# Fitting a helical minibinder to an MmcQ-like protein

The site on this MmcQ-like protein posed a problem of mixed chemistry. Its strands and loops presented aromatic and aliphatic side chains alongside lysines, histidines and carboxylates. A partner for such a surface must cover nonpolar groups while compensating any polar group that it takes out of water.

Target sequence: MTLTILNDYCLSFKGALKEYPFDDTTAVYKVGNKIFALIDEERNPPRINLKCDPYYARELRELYENVTAGYHMNKKHWNTIICDRNLEDALILGWIDDSYELVYKGLSQKMKAFISNS

Starting minibinder, 76 residues: MTLEEIAKMLVKKSREDMKKEIRKILEEVMKKHPNVTLEDIDEVLDLVDYFIDKYGHISEKILLKPLEYFMELANQ

Backbone model:
Amino acid sequence: MTLTILNDYCLSFKGALKEYPFDDTTAVYKVGNKIFALIDEERNPPRINLKCDPYYARELRELYENVTAGYHMNKKHWNTIICDRNLEDALILGWIDDSYELVYKGLSQKMKAFISNS
Amino acid sequence: MTLEEIAKMLVKKSREDMKKEIRKILEEVMKKHPNVTLEDIDEVLDLVDYFIDKYGHISEKILLKPLEYFMELANQ
Repeated sequence: MTLTILNDYCLSFKGALKEYPFDDTTAVYKVGNKIFALIDEERNPPRINLKCDPYYARELRELYENVTAGYHMNKKHWNTIICDRNLEDALILGWIDDSYELVYKGLSQKMKAFISNS
Repeated sequence: MTLEEIAKMLVKKSREDMKKEIRKILEEVMKKHPNVTLEDIDEVLDLVDYFIDKYGHISEKILLKPLEYFMELANQ
């Protein structure tokens, strides 16, 4: 998995925007002003932080060595995925889908309507 | 007290005390702003952890940004 593929895939979603709101090297991907993906562009292999249902996040961390909570146990809504060669690209792309959908479903009806009409 | 003054005070604290104080402050904001939730507060705390992990600490300049992000959500 490459940083370019991760970036292009995150930006393929309707209403997705890329920003650097916090520092110069953390790419933040938003829909309706809510974060659905976060990439430190200086890491190799790439690491992507994705929103995940807390119950499912725990299950993924048990199934895949590349999926971690990071250093802090308070990341109950986010997983860190280490996108090295041992993890299939299709799994990572599917988890990006899940994160986008989770965040999109949580948007107000007004925001969903705005995104659908843009 | 401005977000800049709050960030300046918070960076002097330990990671755990900083996060505890952020939670208290943002819970008070949430009471007056129906657009934000406990999950949005958790996200700010997760961003603080992310930057401490990335840099080994969090500067006032960087800490201000998640707080501003939360206020942007609140005022949406």

All structures and binding effects described here were predicted by a model, and experiments might tell a different story. The binder met the target mainly through helices 3 and 4. Each variant was built on, and compared with, the best design so far, called the reference.

## L47Y/Q76E

Binder Leu47, in helix 3, rested against target Phe22, while the C-terminal Gln76 grazed target Asn33. With tyrosine and glutamate in their places, the variant ranked far lower than the starting design. No reliable bound arrangement emerged, so there were no contacts to explain the loss or assign it to either mutation.

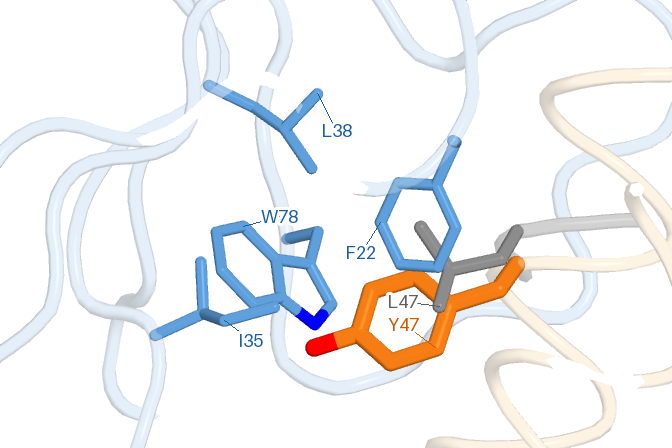
L47Y near target Phe22, Ile35, Leu38 and Trp78, with the old side chain gray, the new one orange and target residues blue. These views use one predicted model apiece and draw its polar contacts as dashes; the discussion ignores those that don't recur across predictions.

## P66W

Pro66, in binder helix 4, also lay against target Phe22. Replacing it with tryptophan was predicted to weaken binding greatly. The indole still touched Phe22, but binder Leu47 now reached target Leu38, and binder Tyr50 lost its hydrogen bond to target Thr26. Accommodating so large a ring may have disturbed the neighboring helix.

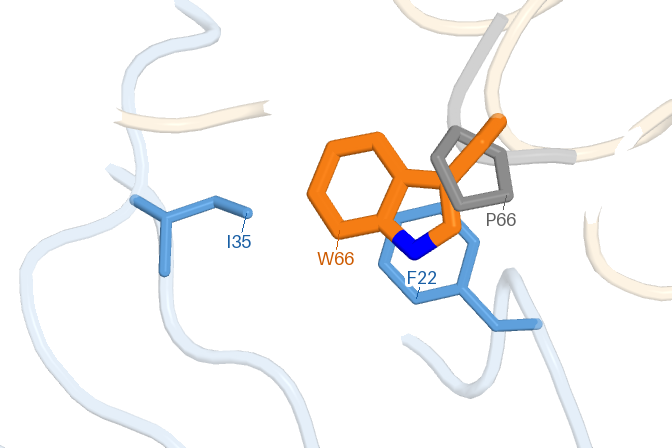
P66W beside target Phe22 and Ile35.

## D42Y/L47F

Aromatic residues replaced binder Asp42, which formed a salt bridge with target Lys76, and Leu47, which touched target Phe22. Predicted affinity fell sharply. Phe47 contacted target Phe22, Ile35 and Leu38, but Tyr42 only brushed target Asn74, and binder Asp46 left target Trp78. Crowding at position 47 was one plausible cause, although the two mutations could not be separated.

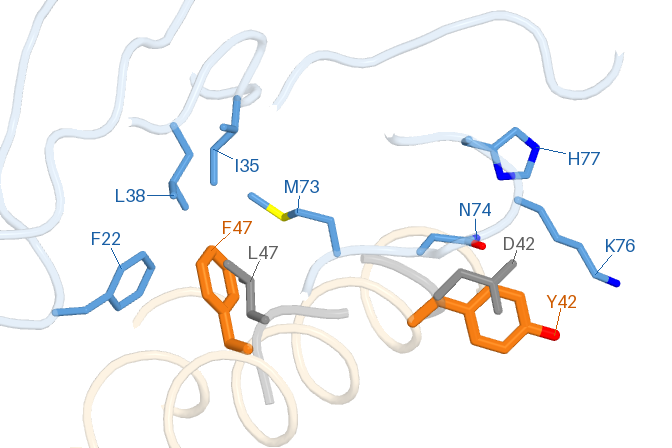
D42Y/L47F with target Phe22, Ile35, Leu38, Asn74 and Lys76.

## D46E/D49S

In binder helix 3, Asp46 lay against target Lys75 and Trp78, and Asp49 skimmed target His72. Changing them to glutamate and serine left the ranking about the same. Glu46 met target Met73 instead, and Ser49 had no lasting partner. A longer acid apparently offered little here, and the starting design remained the reference.

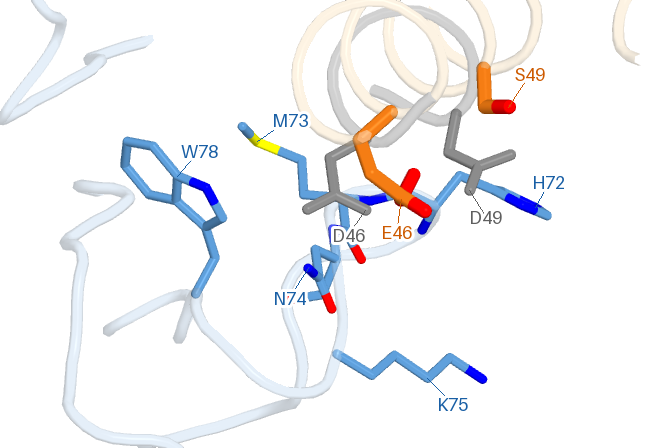
D46E/D49S near target His72, Met73, Lys75 and Trp78.

## T37D/D42N

This variant placed a charge at binder Thr37, a loop residue with no regular target contact, and neutralized Asp42, the partner of target Lys76. It performed much like the reference in silico. Asp37 remained unengaged, Asn42 grazed target Lys75, and the binder shifted, bringing its Asp46 and Asp49 against target Tyr71. The salt bridge at position 42 thus appeared dispensable.

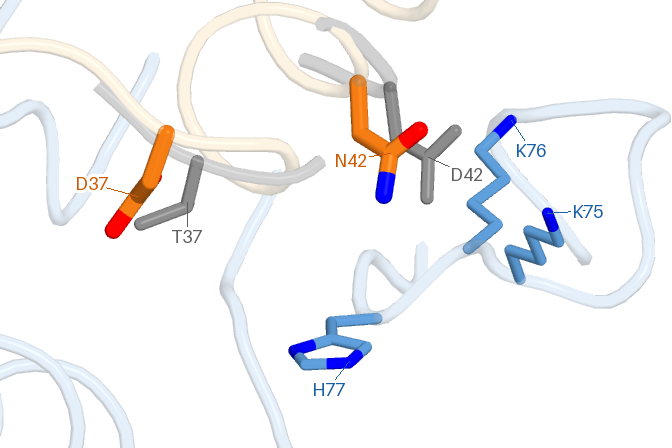
T37D/D42N with target Lys75, Lys76 and His77.

## D49P

Proline replaced binder Asp49, which had only a glancing contact with target His72. The variant underperformed in silico. Although Pro49 touched target Met73 and Lys75, binder Tyr50 lost its hydrogen bond to target Thr26, and binder Pro66 came away from target Phe22. Proline cannot donate a backbone hydrogen bond and probably distorted helix 3.

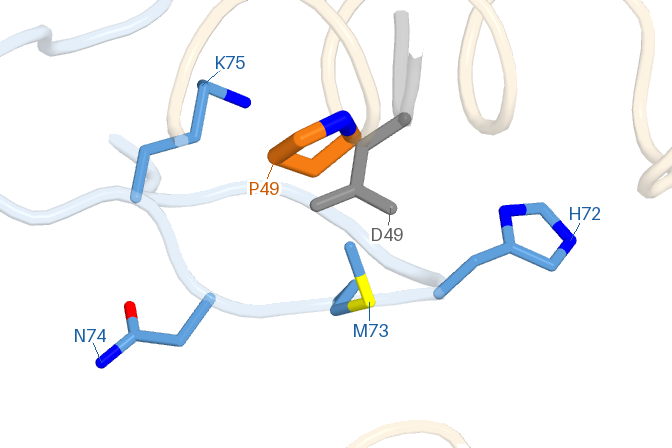
D49P beside target His72, Met73 and Lys75.

## L47G

This mutation removed the side chain with which binder Leu47 met target Phe22. Predicted affinity fell steeply, and the binder could not be placed with confidence. Glycine leaves a nonpolar gap and tends to destabilize helices, either of which might account for the result. Together with the aromatic variants, it suggested that position 47 suited an aliphatic residue of moderate size.

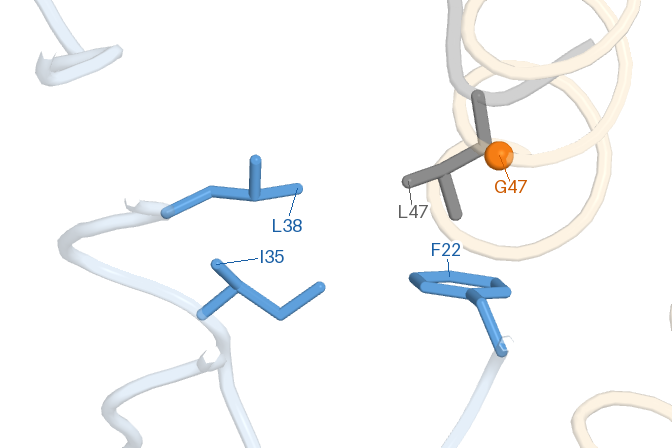
L47G near target Phe22, Ile35 and Leu38.

## D46M

Binder Asp46, lying against target Lys75 and Trp78, became methionine. The mutation was predicted to strengthen binding, and this variant became the reference.

Met46 kept the Trp78 contact and reached target Leu38. Nearby, binder Glu39 took over the salt bridge to target Lys51 from binder Glu43, which now hydrogen-bonded to the backbone of target Ile35. A flexible thioether probably suited the leucine and indole better than a carboxylate, which is costly to dehydrate. That reading would also explain why glutamate, long but still charged, had brought no evident gain.

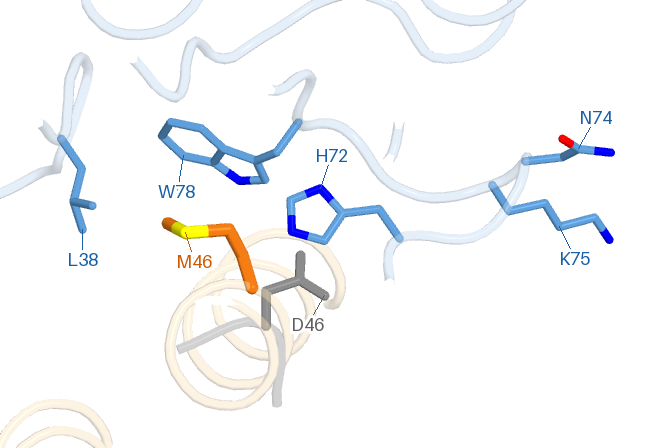
D46M among target Leu38, Lys75 and Trp78.

## M46A/K65N

Binder Met46, in contact with target Leu38 and Trp78, was shortened to alanine, while Lys65 in helix 4, which leaned on target Phe22, became asparagine. The variant ranked lower, and methionine was retained. Ala46 touched target Tyr71 in place of the earlier partners, whereas Asn65 stayed on Phe22 and hydrogen-bonded to its backbone. Lost methionine packing seemed the likelier cause, though this pair alone could not establish it.

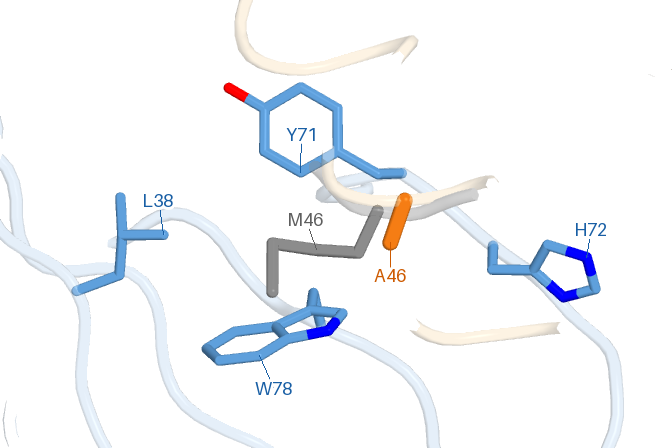
M46A with target Leu38, Tyr71 and Trp78.

## E43F

Glu43, in binder helix 3, touched target Ile35 and hydrogen-bonded to its backbone. Substituting phenylalanine left predicted affinity essentially unchanged. The ring met target Ile35 and Trp78, but binder Met46 lost target Leu38, and binder Leu47 lost target Ile35. The new packing may simply have been offset by what its neighbors gave up.

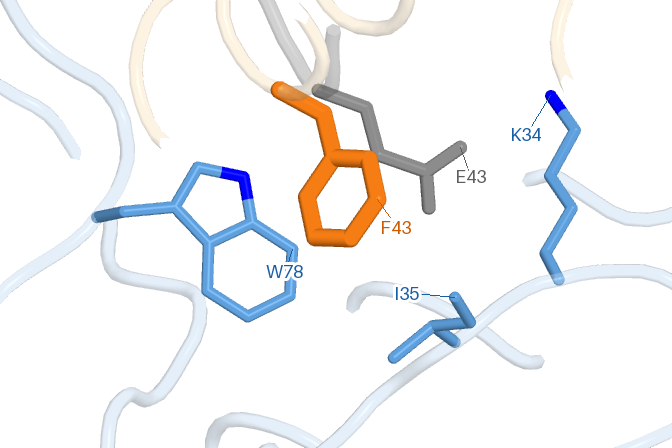
E43F near target Lys34, Ile35 and Trp78.

## P66I

Isoleucine replaced binder Pro66, which adjoined target Phe22. This variant outperformed the reference in silico, and P66I was carried forward with D46M.

Ile66 remained on Phe22, now joined by binder Ile62. In helix 3, Glu43 gained contact with target Trp78, and Phe51 with target Thr26. Isoleucine plausibly restored a backbone hydrogen-bond donor to helix 4 while supplying nonpolar surface of a suitable size. Removing proline was unlikely to be the whole explanation, since the bulkier tryptophan had ranked far lower.

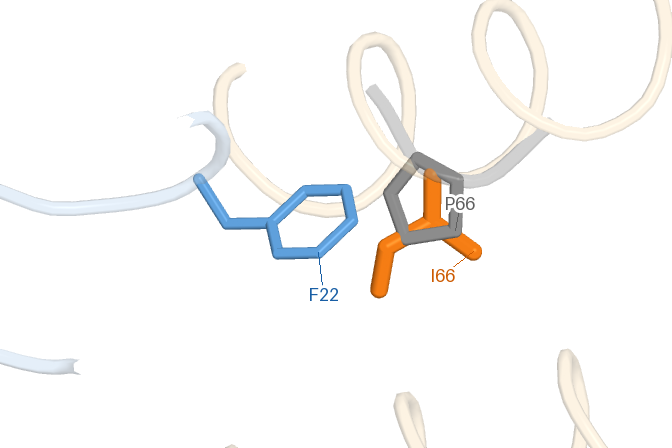
P66I beside target Phe22.

## Y69F

Tyr69, in binder helix 4, contacted target Phe22, Lys30 and Ile35 and hydrogen-bonded to the Ile35 backbone. Deleting its hydroxyl made little difference to predicted binding, and tyrosine stayed. Phe69 kept the same packing partners without the hydrogen bond, suggesting that the ring did most of the work.

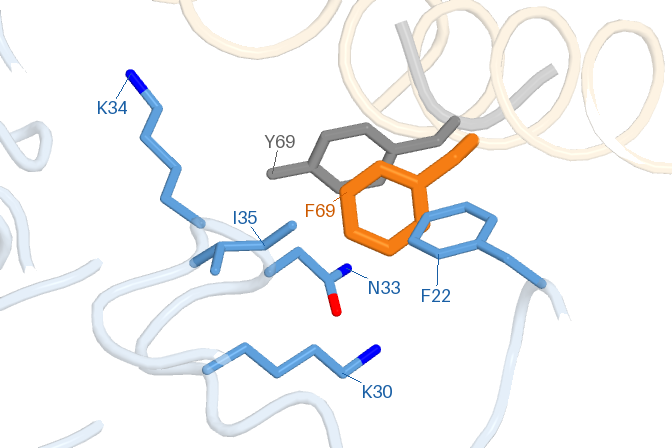
Y69F among target Phe22, Lys30 and Ile35.

## D53E

Asp53, a binder helix 3 residue resting on target Tyr71, was lengthened to glutamate. The variant ranked about level with the reference. Glu53 left Tyr71 and made only marginal contact with target Arg43, so the exact reach of this acid seemed to matter little.

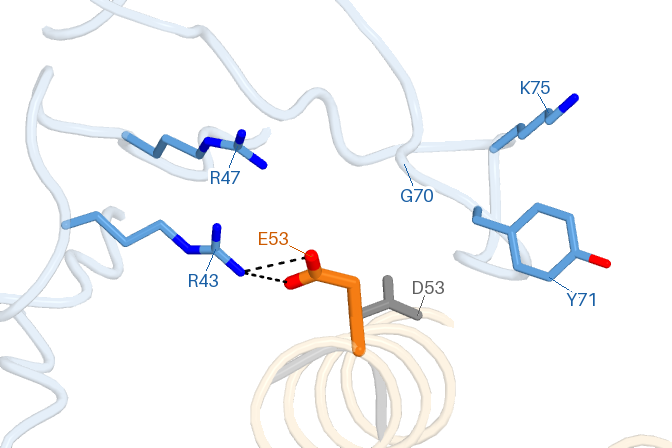
D53E near target Arg43 and Tyr71.

## D40E

The same extension was applied to binder Asp40, which paired with target Lys34 from early in helix 3. Predicted affinity held steady. Glu40 preserved the salt bridge; elsewhere, binder Asp42 gained a hydrogen bond to the backbone of target His77, while binder Glu43 lost target Ile35. The flexible lysine could presumably accommodate either acid.

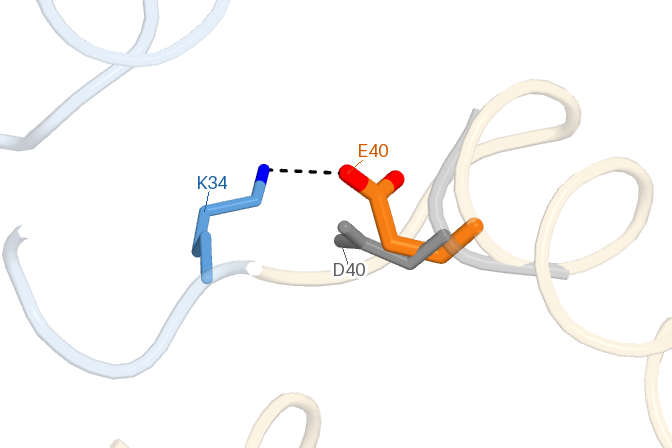
D40E beside target Lys34.

## F51Y

Phe51, in binder helix 3, sat against target Phe22, Asp23 and Thr26. Adding a hydroxyl was predicted to leave binding much as it was. Tyr51 retained Phe22 and Asp23, while binder Tyr50 exchanged target Leu38 and Asp40 for Asn49. Either ring appeared able to cover this patch.

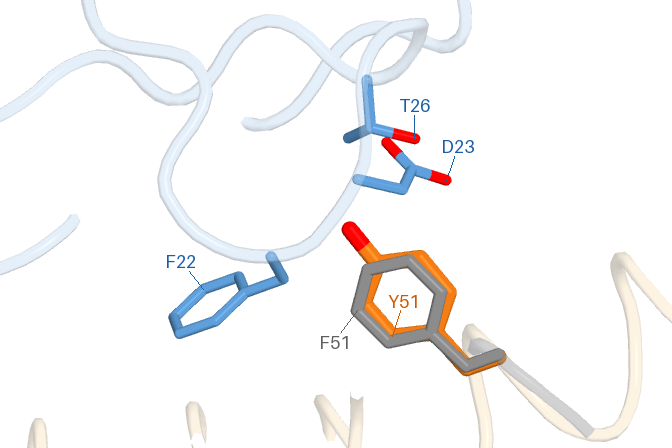
F51Y with target Phe22, Asp23 and Thr26.

## D42N/E43V

Asparagine replaced binder Asp42, then hydrogen-bonded to target His77, and valine replaced Glu43, which engaged target Ile35 and Trp78. The ranking scarcely moved, and the reference remained D46M/P66I. Val43 touched only Trp78, and Asn42 made merely glancing contacts. Binder Arg23 and Leu45 reached target Met73, however, and binder Glu39 hydrogen-bonded to Trp78, perhaps making up the difference.

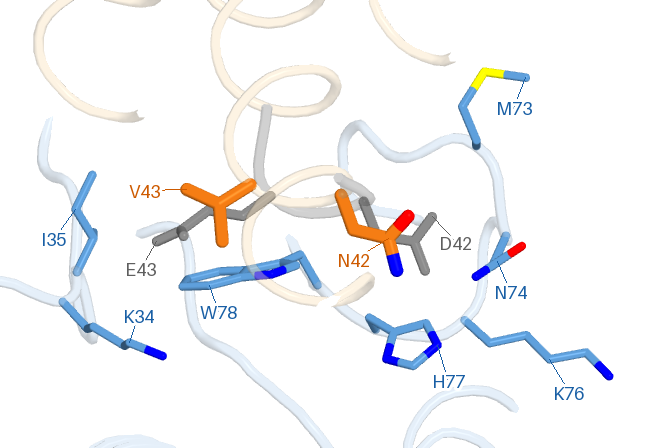
D42N/E43V near target Ile35, Met73, His77 and Trp78.

## R15E/E43D

Arg15, in binder helix 2, lay against target His72 and was changed to glutamate. Binder Glu43, which touched target Ile35 and Trp78 and bonded to the Ile35 backbone, was shortened to aspartate. Predicted affinity rose, and both mutations entered the reference.

Glu15 hydrogen-bonded to target Tyr71, which binder Ile52 now also touched. Asp43 formed a salt bridge with target Lys51 and both touched and hydrogen-bonded to Trp78. The shorter acid may have fitted well between the lysine and the indole NH, and reversing the charge at position 15 may have suited this lysine-rich site. Neither mutation was tested alone, so the gain belonged to the pair.

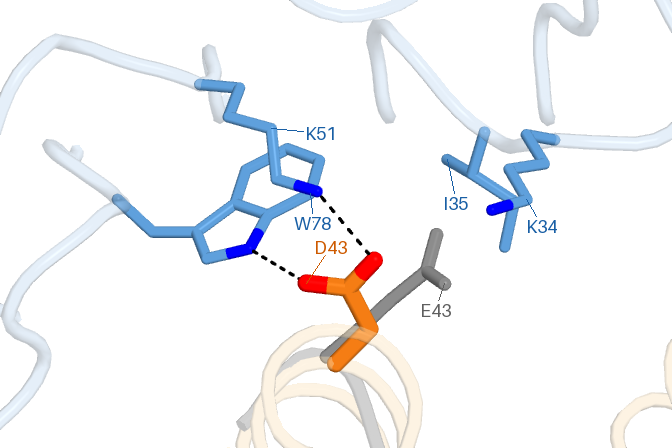
E43D among target Lys34, Ile35, Lys51 and Trp78.

## K65N

Binder Lys65, alongside target Phe22, again became asparagine, this time alone. The variant roughly matched the reference in silico and was not kept. Asn65 maintained the Phe22 contact and hydrogen-bonded to the backbone of target Pro21, possibly just replacing a bond to water. Although the background had changed, this supported the inference that alanine had caused the decline in M46A/K65N.

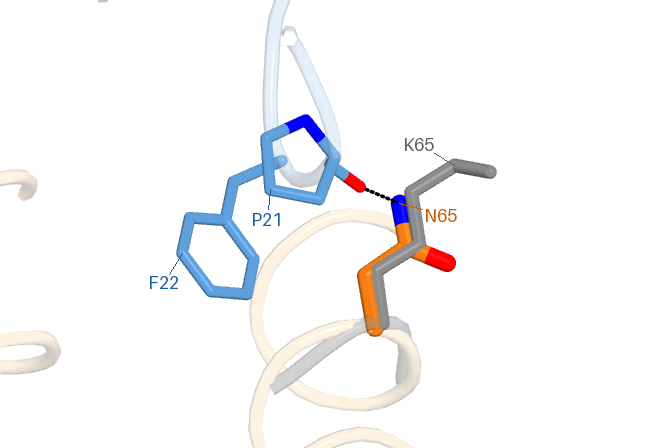
K65N beside target Pro21 and Phe22.

## The resulting design and the preferences of the site

The best design was R15E/E43D/D46M/P66I. It ranked far higher than the starting design, and its interface was predicted with confidence.

Final sequence: MTLEEIAKMLVKKSEEDMKKEIRKILEEVMKKHPNVTLEDIDDVLMLVDYFIDKYGHISEKILLKILEYFMELANQ

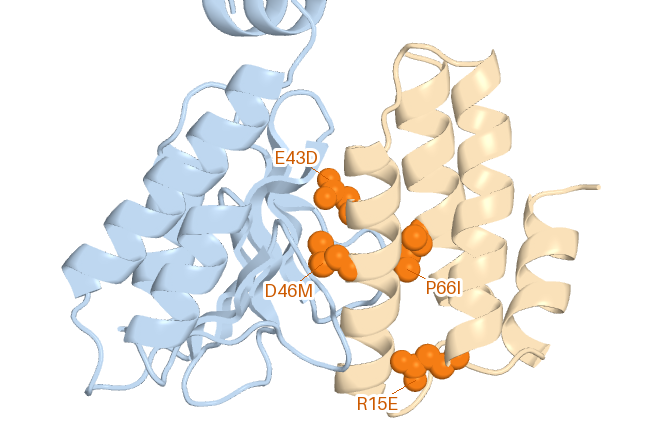
The whole final complex, with the target pale blue, the binder pale orange and side chains that differ from the start as orange spheres.

The predictions favored a fitted nonpolar surround for target Phe22, supplied by binder Leu47, Phe51, Ile62, Ile66 and Tyr69, with Lys65 alongside. Medium-sized aliphatic residues fared best at binder positions 47 and 66, while either phenylalanine or tyrosine served at 51 and 69. At binder position 46, the preference was for a long, flexible, uncharged side chain able to reach target Leu38 and Trp78.

Around these contacts, the favored design set acids against target lysines, with binder Glu39 and Asp43 meeting Lys51 and binder Asp40 meeting Lys34. Aspartate at 43 was favored together with glutamate at 15, which bonded to target Tyr71. Binder Tyr50, Lys54 and Tyr55 formed a polar network with target Asp23, Thr25, Thr26 and Asp40, although no mutation tested those positions directly.

The predictions argued against glycine at binder position 47, tryptophan at 66 and proline at 49 within helix 3. Less directly, they also disfavored aromatic rings at 47 and truncation at 46. Extra contacts alone did not assure a higher ranking, and the modelled gains came where size and polarity appeared to match the local surface.